# Nanobody mutations against a HicA family toxin

The surface covered by the nanobody in this example comprised a helix, neighbouring strands and several loops of a HicA family addiction module toxin from the Terrabacteria group. All structures and effects described here were computed by prediction rather than measured, and real binding may differ.

Target sequence: MPRKYPPLTPDEVVRILRARGFDYDHSRGSHEYYKGTIKGIPRTVTVDVHYGEFDAKMIRFLLDQSGLTREEFYGSTKRTAKKINLRAERYPIPLDEKQG

Starting nanobody: EVQLVESGGGLVQPGGSLRLSCAASGFSFGKLYMSWVRQAPGKGLEWVATIEGYDDEKYYVDSVKGRFTISRDNAKKSLYLQMNSLRAEDTAVYYCARTLEPVPTENIEKDIVHRGQGTLVTVSS

Computed backbone of the complex, before any changes:
Amino acid sequence: MPRKYPPLTPDEVVRILRARGFDYDHSRGSHEYYKGTIKGIPRTVTVDVHYGEFDAKMIRFLLDQSGLTREEFYGSTKRTAKKINLRAERYPIPLDEKQG
Amino acid sequence: EVQLVESGGGLVQPGGSLRLSCAASGFSFGKLYMSWVRQAPGKGLEWVATIEGYDDEKYYVDSVKGRFTISRDNAKKSLYLQMNSLRAEDTAVYYCARTLEPVPTENIEKDIVHRGQGTLVTVSS
Repeated sequence: MPRKYPPLTPDEVVRILRARGFDYDHSRGSHEYYKGTIKGIPRTVTVDVHYGEFDAKMIRFLLDQSGLTREEFYGSTKRTAKKINLRAERYPIPLDEKQG
Repeated sequence: EVQLVESGGGLVQPGGSLRLSCAASGFSFGKLYMSWVRQAPGKGLEWVATIEGYDDEKYYVDSVKGRFTISRDNAKKSLYLQMNSLRAEDTAVYYCARTLEPVPTENIEKDIVHRGQGTLVTVSS
């Protein structure tokens, strides 16, 4: 059965963030901090690379930090979009309508 | 808590071989880009090779293609660089690094998240 939040590796998460224009800022221990702007709002996302796999709870936290929806997050790369049966002509998929 | 410790450097004649090792701890080793970078005396960092976390795809700077091989052993959390047909211009301190991109677009220093203390490779007659 397909999961709502299929697990992701740290490399997959970092690729998502970089595809969305986030840049690595700094680290503290195994926590890596990425900064970007999503829908006009500055965001900081924390990726703990100690984990080999991010589960549904961790992924929901990443959605909250990044300001991306589930579809926007997984739809940032072809590889991760496939995990939620999302097919698009281009990746990353467009963000929802910008706030204005 | 993230640690990268390089070893295997030394003095070798031109045409010789060395194998560098890097012991990693404190992160999910097999799921991240891992790279070798080097710094020749009095010069900046130069990217040498990268291995991808999920495809094991390997990337090399042109000057080492066919001579160097990057590899890893996820069970031992170890990264390796097999260096063959060594030349004097390969003389450098070699660093194991967690990096953000498979091939750097500009200065590798901006792509490095963590690196170790380095291991010296000297290629001399």

The target's helix presented Pro10, Asp11, Arg15 and Arg18, its strands carried Tyr24, Glu32 and Tyr34, and one loop included Val49 to Gly52. Residues are numbered sequentially along each chain, without an antibody numbering scheme. Each round mutated the binding loops (CDR1, CDR2 or CDR3) of the best design so far and was judged against that design.

Round 1. Gly26Thr in CDR1 was combined with Tyr54Glu in CDR2. The starting nanobody had no reliable placement on the target, so none of its residues could be assigned contacts. Predicted affinity decreased. The variant's placement was also uncertain, and the loss could not be traced to either mutation.

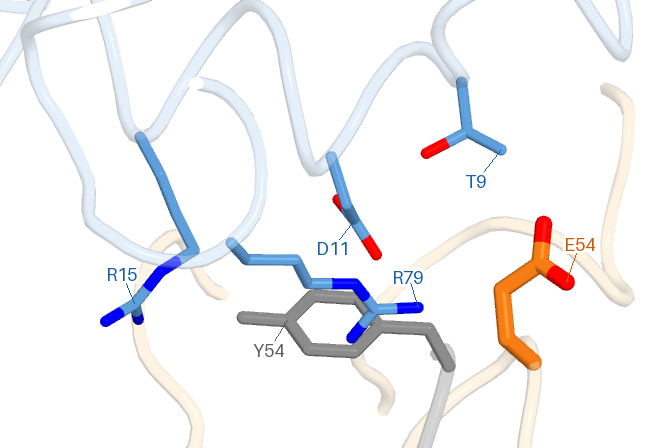
Tyr54Glu, with the old side chain in gray, the new one in orange, and target Thr9, Asp11, Arg15 and Arg79 in blue. Throughout, dashed lines are the polar contacts of just the one model drawn; the text counts only contacts that most of the models share.

Round 2. Gly53Arg put a long, positively charged side chain on a CDR2 position with no known partners. The mutation was expected to reduce affinity. No dependable contacts emerged to explain this, although glycine permits backbone shapes that other residues resist, and the loop may have needed one.

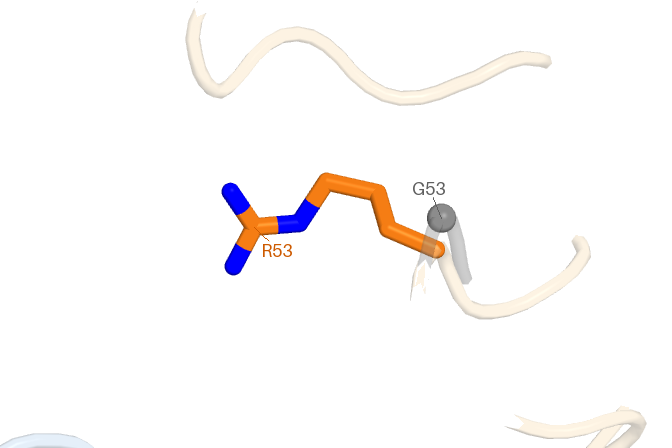
Gly53Arg, with the earlier binder superimposed on the variant and no target residue near enough to draw.

Round 3. In CDR3, Leu100Asp exchanged a hydrophobic side chain, whose contacts were undefined, for a short acidic one. Predicted affinity fell, and the complex remained unresolved. Burying a carboxylate is costly, which might have mattered if this position faced a nonpolar surface.

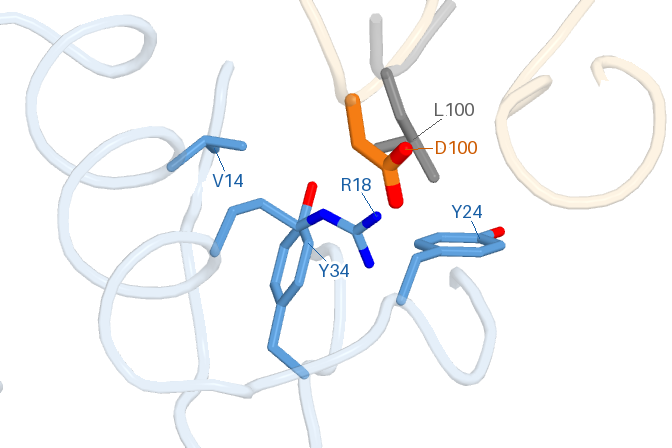
Leu100Asp with target Val14, Arg18, Tyr24 and Tyr34.

Round 4. Phe27His in CDR1 and Gly53Asn in CDR2 introduced polar side chains at two positions without established contacts. Together they lowered predicted affinity. The variant gave no trustworthy interface, but the result was compatible with the preference for glycine at position 53 suggested by round 2.

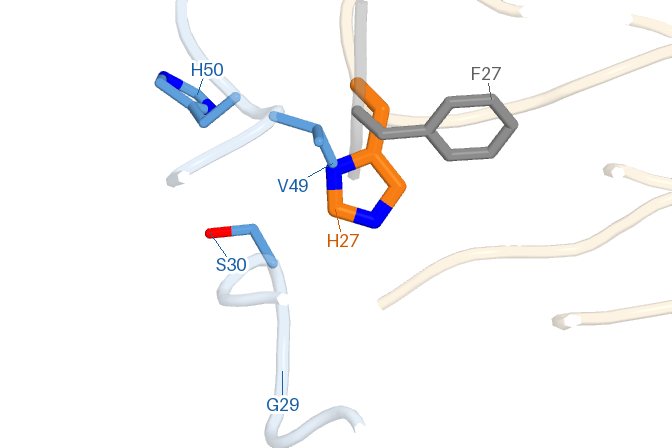
Phe27His with target Gly29, Ser30, Val49 and His50.

Round 5. Gly26Gln added a neutral amide at the start of CDR1, where the glycine had no assignable partner. This was expected to reduce affinity. The binding arrangement stayed uncertain, so contacts offered no explanation.

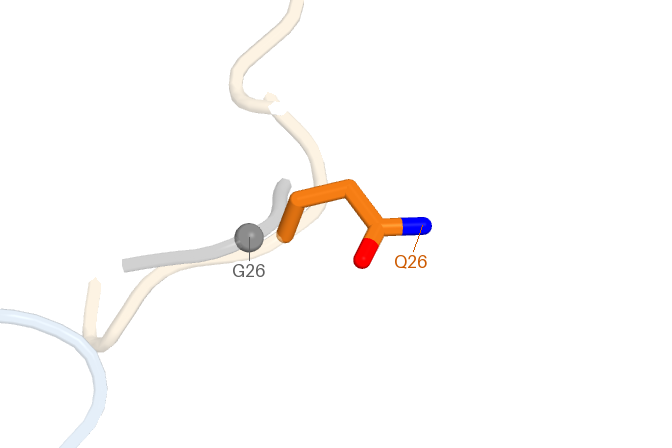
Gly26Gln, with no target residue within drawing distance.

Round 6. Lys31Leu in CDR1 and Arg98Tyr in CDR3 removed two positive charges whose partners were unknown. A decrease in predicted affinity followed, again without a credible placement. Lost attraction to the target's acidic residues was one possible cause, but the two mutations could not be separated.

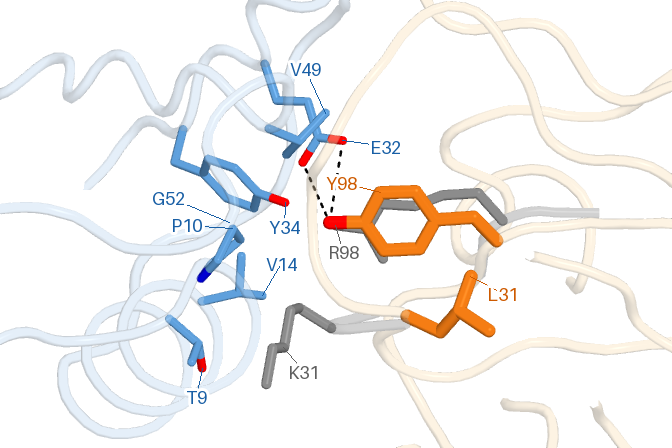
Lys31Leu and Arg98Tyr with target residues including Thr9, Pro10, Glu32 and Tyr34.

Round 7. Gly26Lys tried a positive charge in place of the same glycine as in round 5. Predicted affinity decreased, and no contacts could be assigned. Variants with threonine, glutamine and lysine here had all fared worse, hinting that CDR1 benefited from glycine's small size or flexibility.

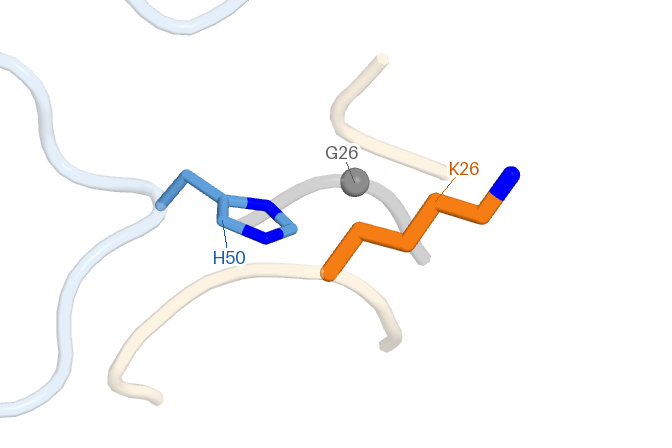
Gly26Lys with target His50.

Round 8. Tyr54His made a CDR2 ring smaller, while Leu100Tyr added a ring to CDR3. Neither original residue had defined contacts. The pair was expected to reduce affinity, for reasons that the poorly determined complex did not reveal.

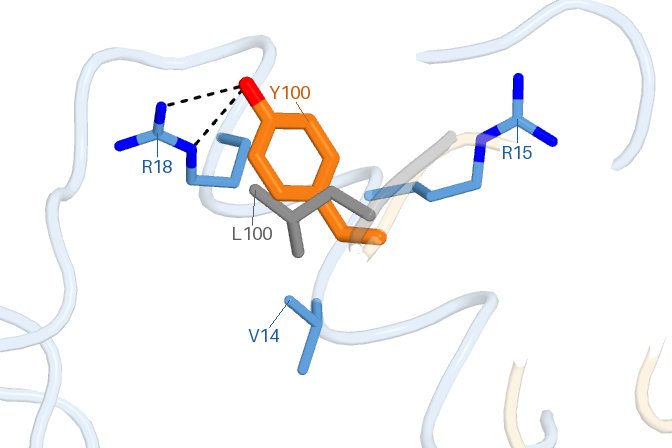
Leu100Tyr with target Val14, Arg15 and Arg18, the earlier binder superimposed on the variant.

Round 9. Lys31Val replaced a flexible, charged CDR1 residue, still without known partners, with a short branched one. Predicted affinity was essentially unchanged, and the starting design was retained. Placement remained doubtful, but the lysine's charge seemed to contribute little in this background.

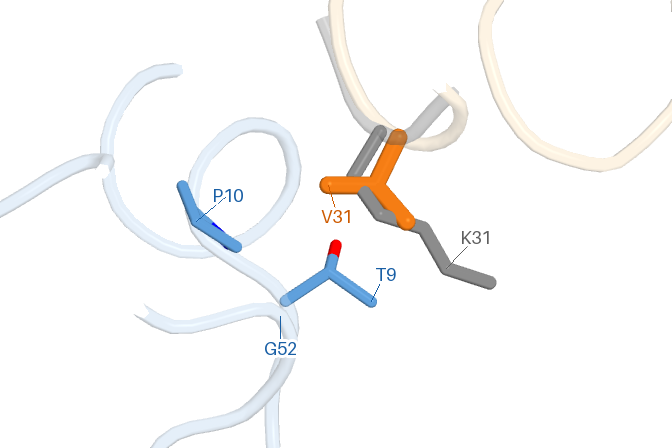
Lys31Val with target Thr9, Pro10 and Gly52.

Round 10. Tyr54Glu was paired this time with Asp111Leu in CDR3, neither old residue having assignable contacts. Predicted affinity increased, and both mutations were carried forward. The nanobody now had a reliable placement, in which Glu54 grazed target Thr9 and Leu111 lay at the edge of target Arg18. Such light contacts did not explain the gain. Tyr54Glu had also appeared in round 1, with the opposite outcome, so the accompanying mutation evidently mattered.

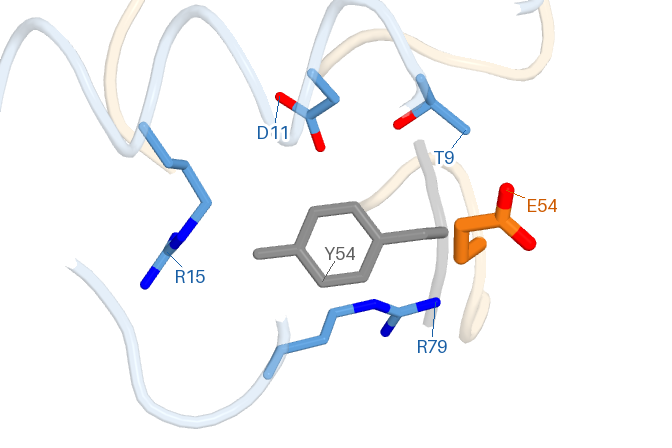
Tyr54Glu with target Thr9, Asp11, Arg15 and Arg79.

Round 11. Phe27Trp and His114Tyr enlarged rings in CDR1 and CDR3. Phe27 had lightly touched target Val49 and His50, and His114 had brushed target Ser27 and Gly29. The combination was expected to reduce affinity. Trp27 rested against target Val49, while Tyr114 packed against target Ser27 and Glu32 and hydrogen-bonded to Glu32 and the Gly29 backbone. Binder Ser28 gained a hydrogen bond to the target's His50 backbone, but binder Lys31 lost its packing against target Pro10. A shift in CDR1 may have outweighed the added contacts.

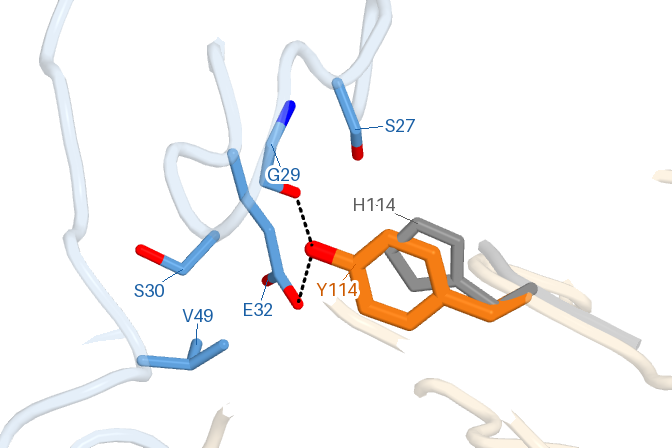
His114Tyr with target Ser27, Gly29, Ser30, Glu32 and Val49.

Round 12. Phe27Glu and Leu32Ile both altered CDR1, where Phe27 had skimmed target Val49 and His50 and Leu32 had nestled against target Pro10, Asp11 and Val49. Predicted affinity declined. Glu27 packed against target His50, and Ile32 kept the contacts with Pro10 and Asp11, adding a backbone hydrogen bond to the latter, but no longer reached Val49. Binder Lys31 again lost its packing against target Pro10. Isoleucine branches closer to the backbone than leucine and may have bridged the target's helix and loop less well, although Glu27 could also have been responsible.

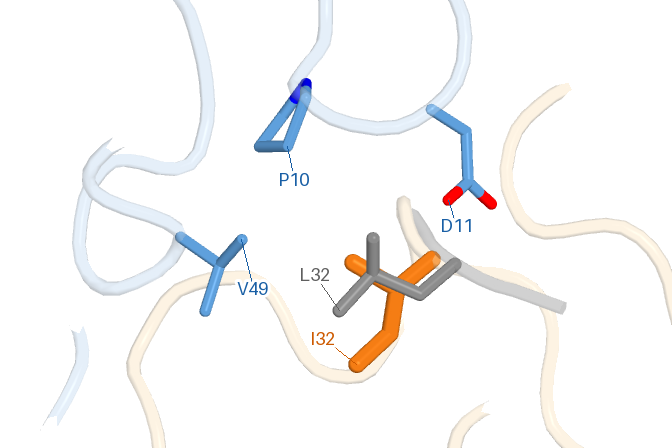
Leu32Ile with target Pro10, Asp11 and Val49.

Round 13. Arg98Ile and Leu100Trp were made in CDR3. Arg98 had formed a salt bridge with target Glu32, and Leu100 had lain against target Arg18, Tyr24 and Tyr34. Predicted affinity decreased sharply, and the nanobody could no longer be placed reliably. Isoleucine cannot form a salt bridge, and tryptophan may have been too bulky for the leucine's site, so either could have disrupted the interface.

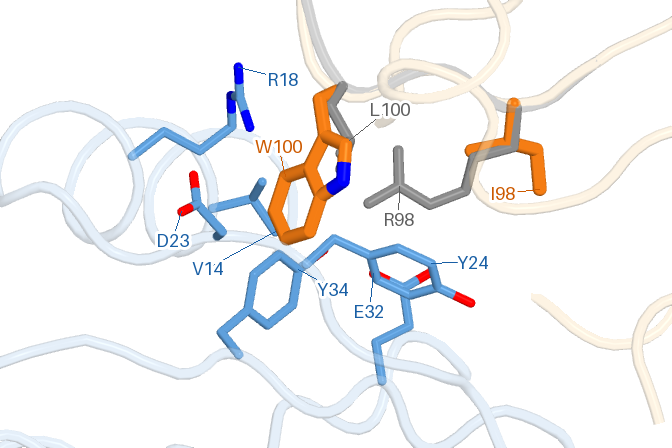
Arg98Ile and Leu100Trp overlaid on the earlier complex, with target residues including Arg18, Tyr24, Glu32 and Tyr34.

Round 14. Phe27Met in CDR1 accompanied Val103Lys in CDR3. Phe27 had made only glancing contact with target Val49 and His50, and Val103 had no consistent partner. The pair was expected to enhance affinity and became part of the best design so far. Met27 touched the same residues just as lightly, while Lys103 sat near target Arg18, normally an unfavourable meeting of like charges. Binder Glu101, however, moved its salt bridge from target Arg18 to Arg15 and gained a backbone hydrogen bond to Arg18. This rearrangement may have helped, but neither mutation could be credited alone.

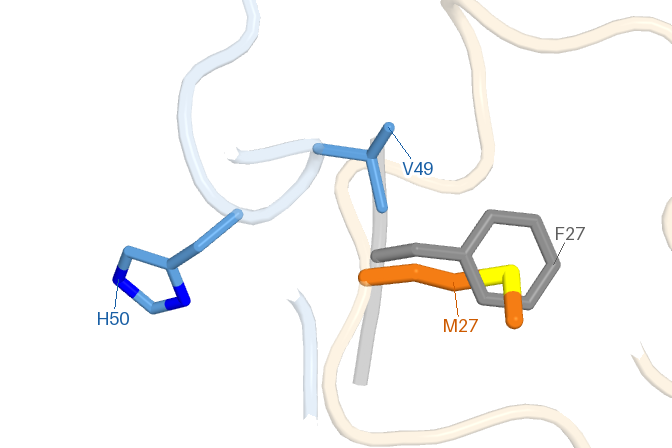
Phe27Met with target Val49 and His50.

Round 15. Tyr33Ile replaced a CDR1 residue that had packed against target Asp11 and Arg15, hydrogen-bonding to Arg15 and, through its backbone, to Asp11. Predicted affinity increased greatly, and the mutation was kept. Ile33 retained only the packing against Asp11, and binder Arg98 lost a salt bridge to that same target residue. In exchange, binder Lys31 settled against target Thr9 and Pro10 and formed a backbone-to-backbone hydrogen bond with Asp11. The smaller side chain probably let CDR1 sit better against the start of the helix.

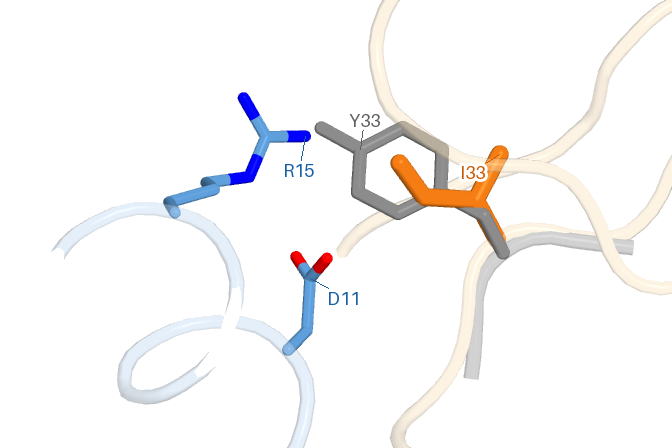
Tyr33Ile with target Asp11 and Arg15.

Round 16. Leu100Val shortened one CDR3 side chain and Val113Ile lengthened another. Leu100 had contacted target Arg18, Tyr24 and Tyr34, and Val113 had rested on target Tyr24 and Glu32. The result was a large decrease in predicted affinity. Ile113 kept the same partners, whereas Val100 reached only Arg18. Binder Glu101 lost its packing against target Arg15, and binder Lys103 its hydrogen bond to the Arg18 backbone. Binder Glu54 gained a salt bridge with target Arg79 but also approached the like-charged target Glu12. The loss of tyrosine contacts at position 100 was the likeliest cause, although Leu100Val was not tested alone.

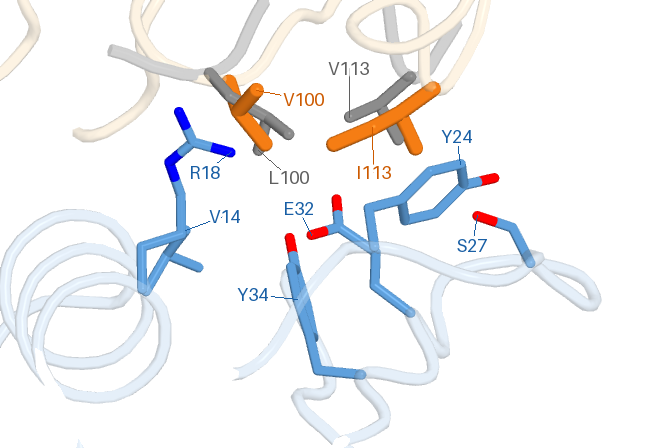
Leu100Val and Val113Ile with target residues including Arg18, Tyr24, Glu32 and Tyr34.

Round 17. Leu32Phe was combined with Arg98Ile. Leu32 had packed against target Pro10 and Val49, and Arg98 had paired with target Glu32. These mutations were expected to reduce affinity severely, and no dependable placement remained. Round 13 had shared both Arg98Ile and this outcome, which pointed to the lost salt bridge, though each variant also carried a larger aromatic residue that might have crowded the interface.

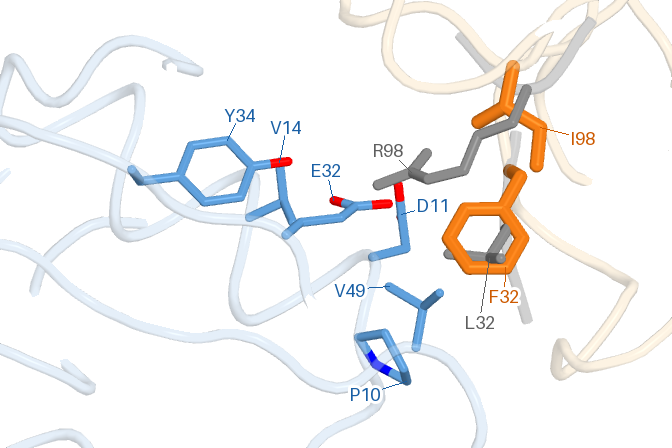
Leu32Phe and Arg98Ile with target residues including Pro10, Asp11, Glu32 and Val49.

Round 18. Lys31Gly removed a CDR1 side chain, and Ile33Tyr restored the starting tyrosine. Lys31 had lain against target Thr9, Pro10 and Gly52 and hydrogen-bonded backbone to backbone with target Asp11, which Ile33 had also touched. Predicted affinity dropped steeply. Gly31 kept the hydrogen bond but lost the packing, while Tyr33 contacted Asp11 and bonded to it through its own backbone. New hydrogen bonds from binder Ser28 to the target backbone at Val49 and Tyr51 did not compensate, nor did a salt bridge from binder Glu52 to target Arg79. Reversing round 15 probably explained much of the loss, and removing the lysine may have added to it.

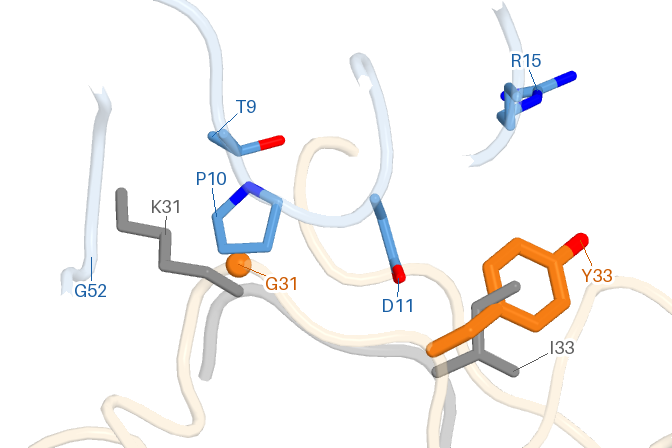
Lys31Gly and Ile33Tyr with target Thr9, Pro10, Asp11, Arg15 and Gly52.

The best design overall came from round 15 and carried Phe27Met, Tyr33Ile, Tyr54Glu, Val103Lys and Asp111Leu. Its interface was confidently modelled, and its predicted affinity was far higher than that of the starting nanobody.

Final nanobody: EVQLVESGGGLVQPGGSLRLSCAASGMSFGKLIMSWVRQAPGKGLEWVATIEGEDDEKYYVDSVKGRFTISRDNAKKSLYLQMNSLRAEDTAVYYCARTLEPKPTENIEKLIVHRGQGTLVTVSS

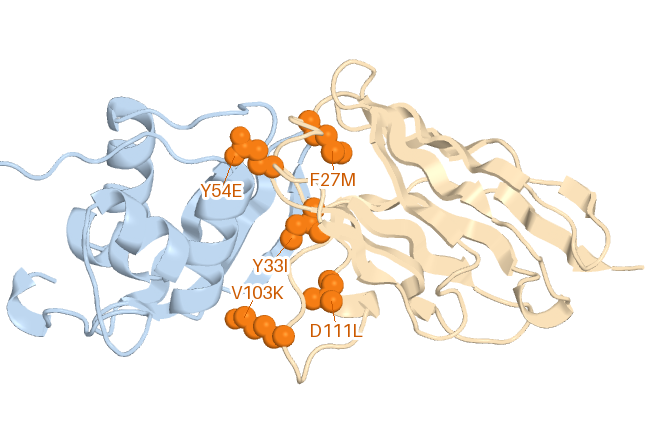
The whole final complex, with the target in pale blue, the binder in pale orange and side chains that differ from the start as orange spheres.

For this target, the predictions favoured an interface carried mainly by CDR1 and CDR3. In CDR1, isoleucine was strongly preferred to tyrosine at position 33, beside target Asp11, the only gain isolated to a single mutation. Leucine at 32 spanned target Pro10 and Val49, Lys31 supplied packing and a backbone hydrogen bond at the start of the helix, and Ser28 hydrogen-bonded to the target's loop at Val49 and Gly52.

In CDR3, the favoured pattern was a positive arginine at 98 opposite target Glu32, a medium-sized hydrophobic leucine at 100 against target Arg18, Tyr24 and Tyr34, and a small hydrophobic valine at 113. The binder's acidic Glu101 and Glu106 complemented target Arg18, as Glu52 in CDR2 did target Arg15.

The predictions argued against replacing binder Gly26 or Gly53, at least in the starting design, and against an acidic residue at 100. They also disfavoured variants that removed Arg98, altered Leu32, or made position 100 smaller or aromatic, although that evidence came from paired mutations. Extra contacts at a mutated residue were a poor guide to predicted affinity, which appeared to depend more on how the whole loop fitted the target.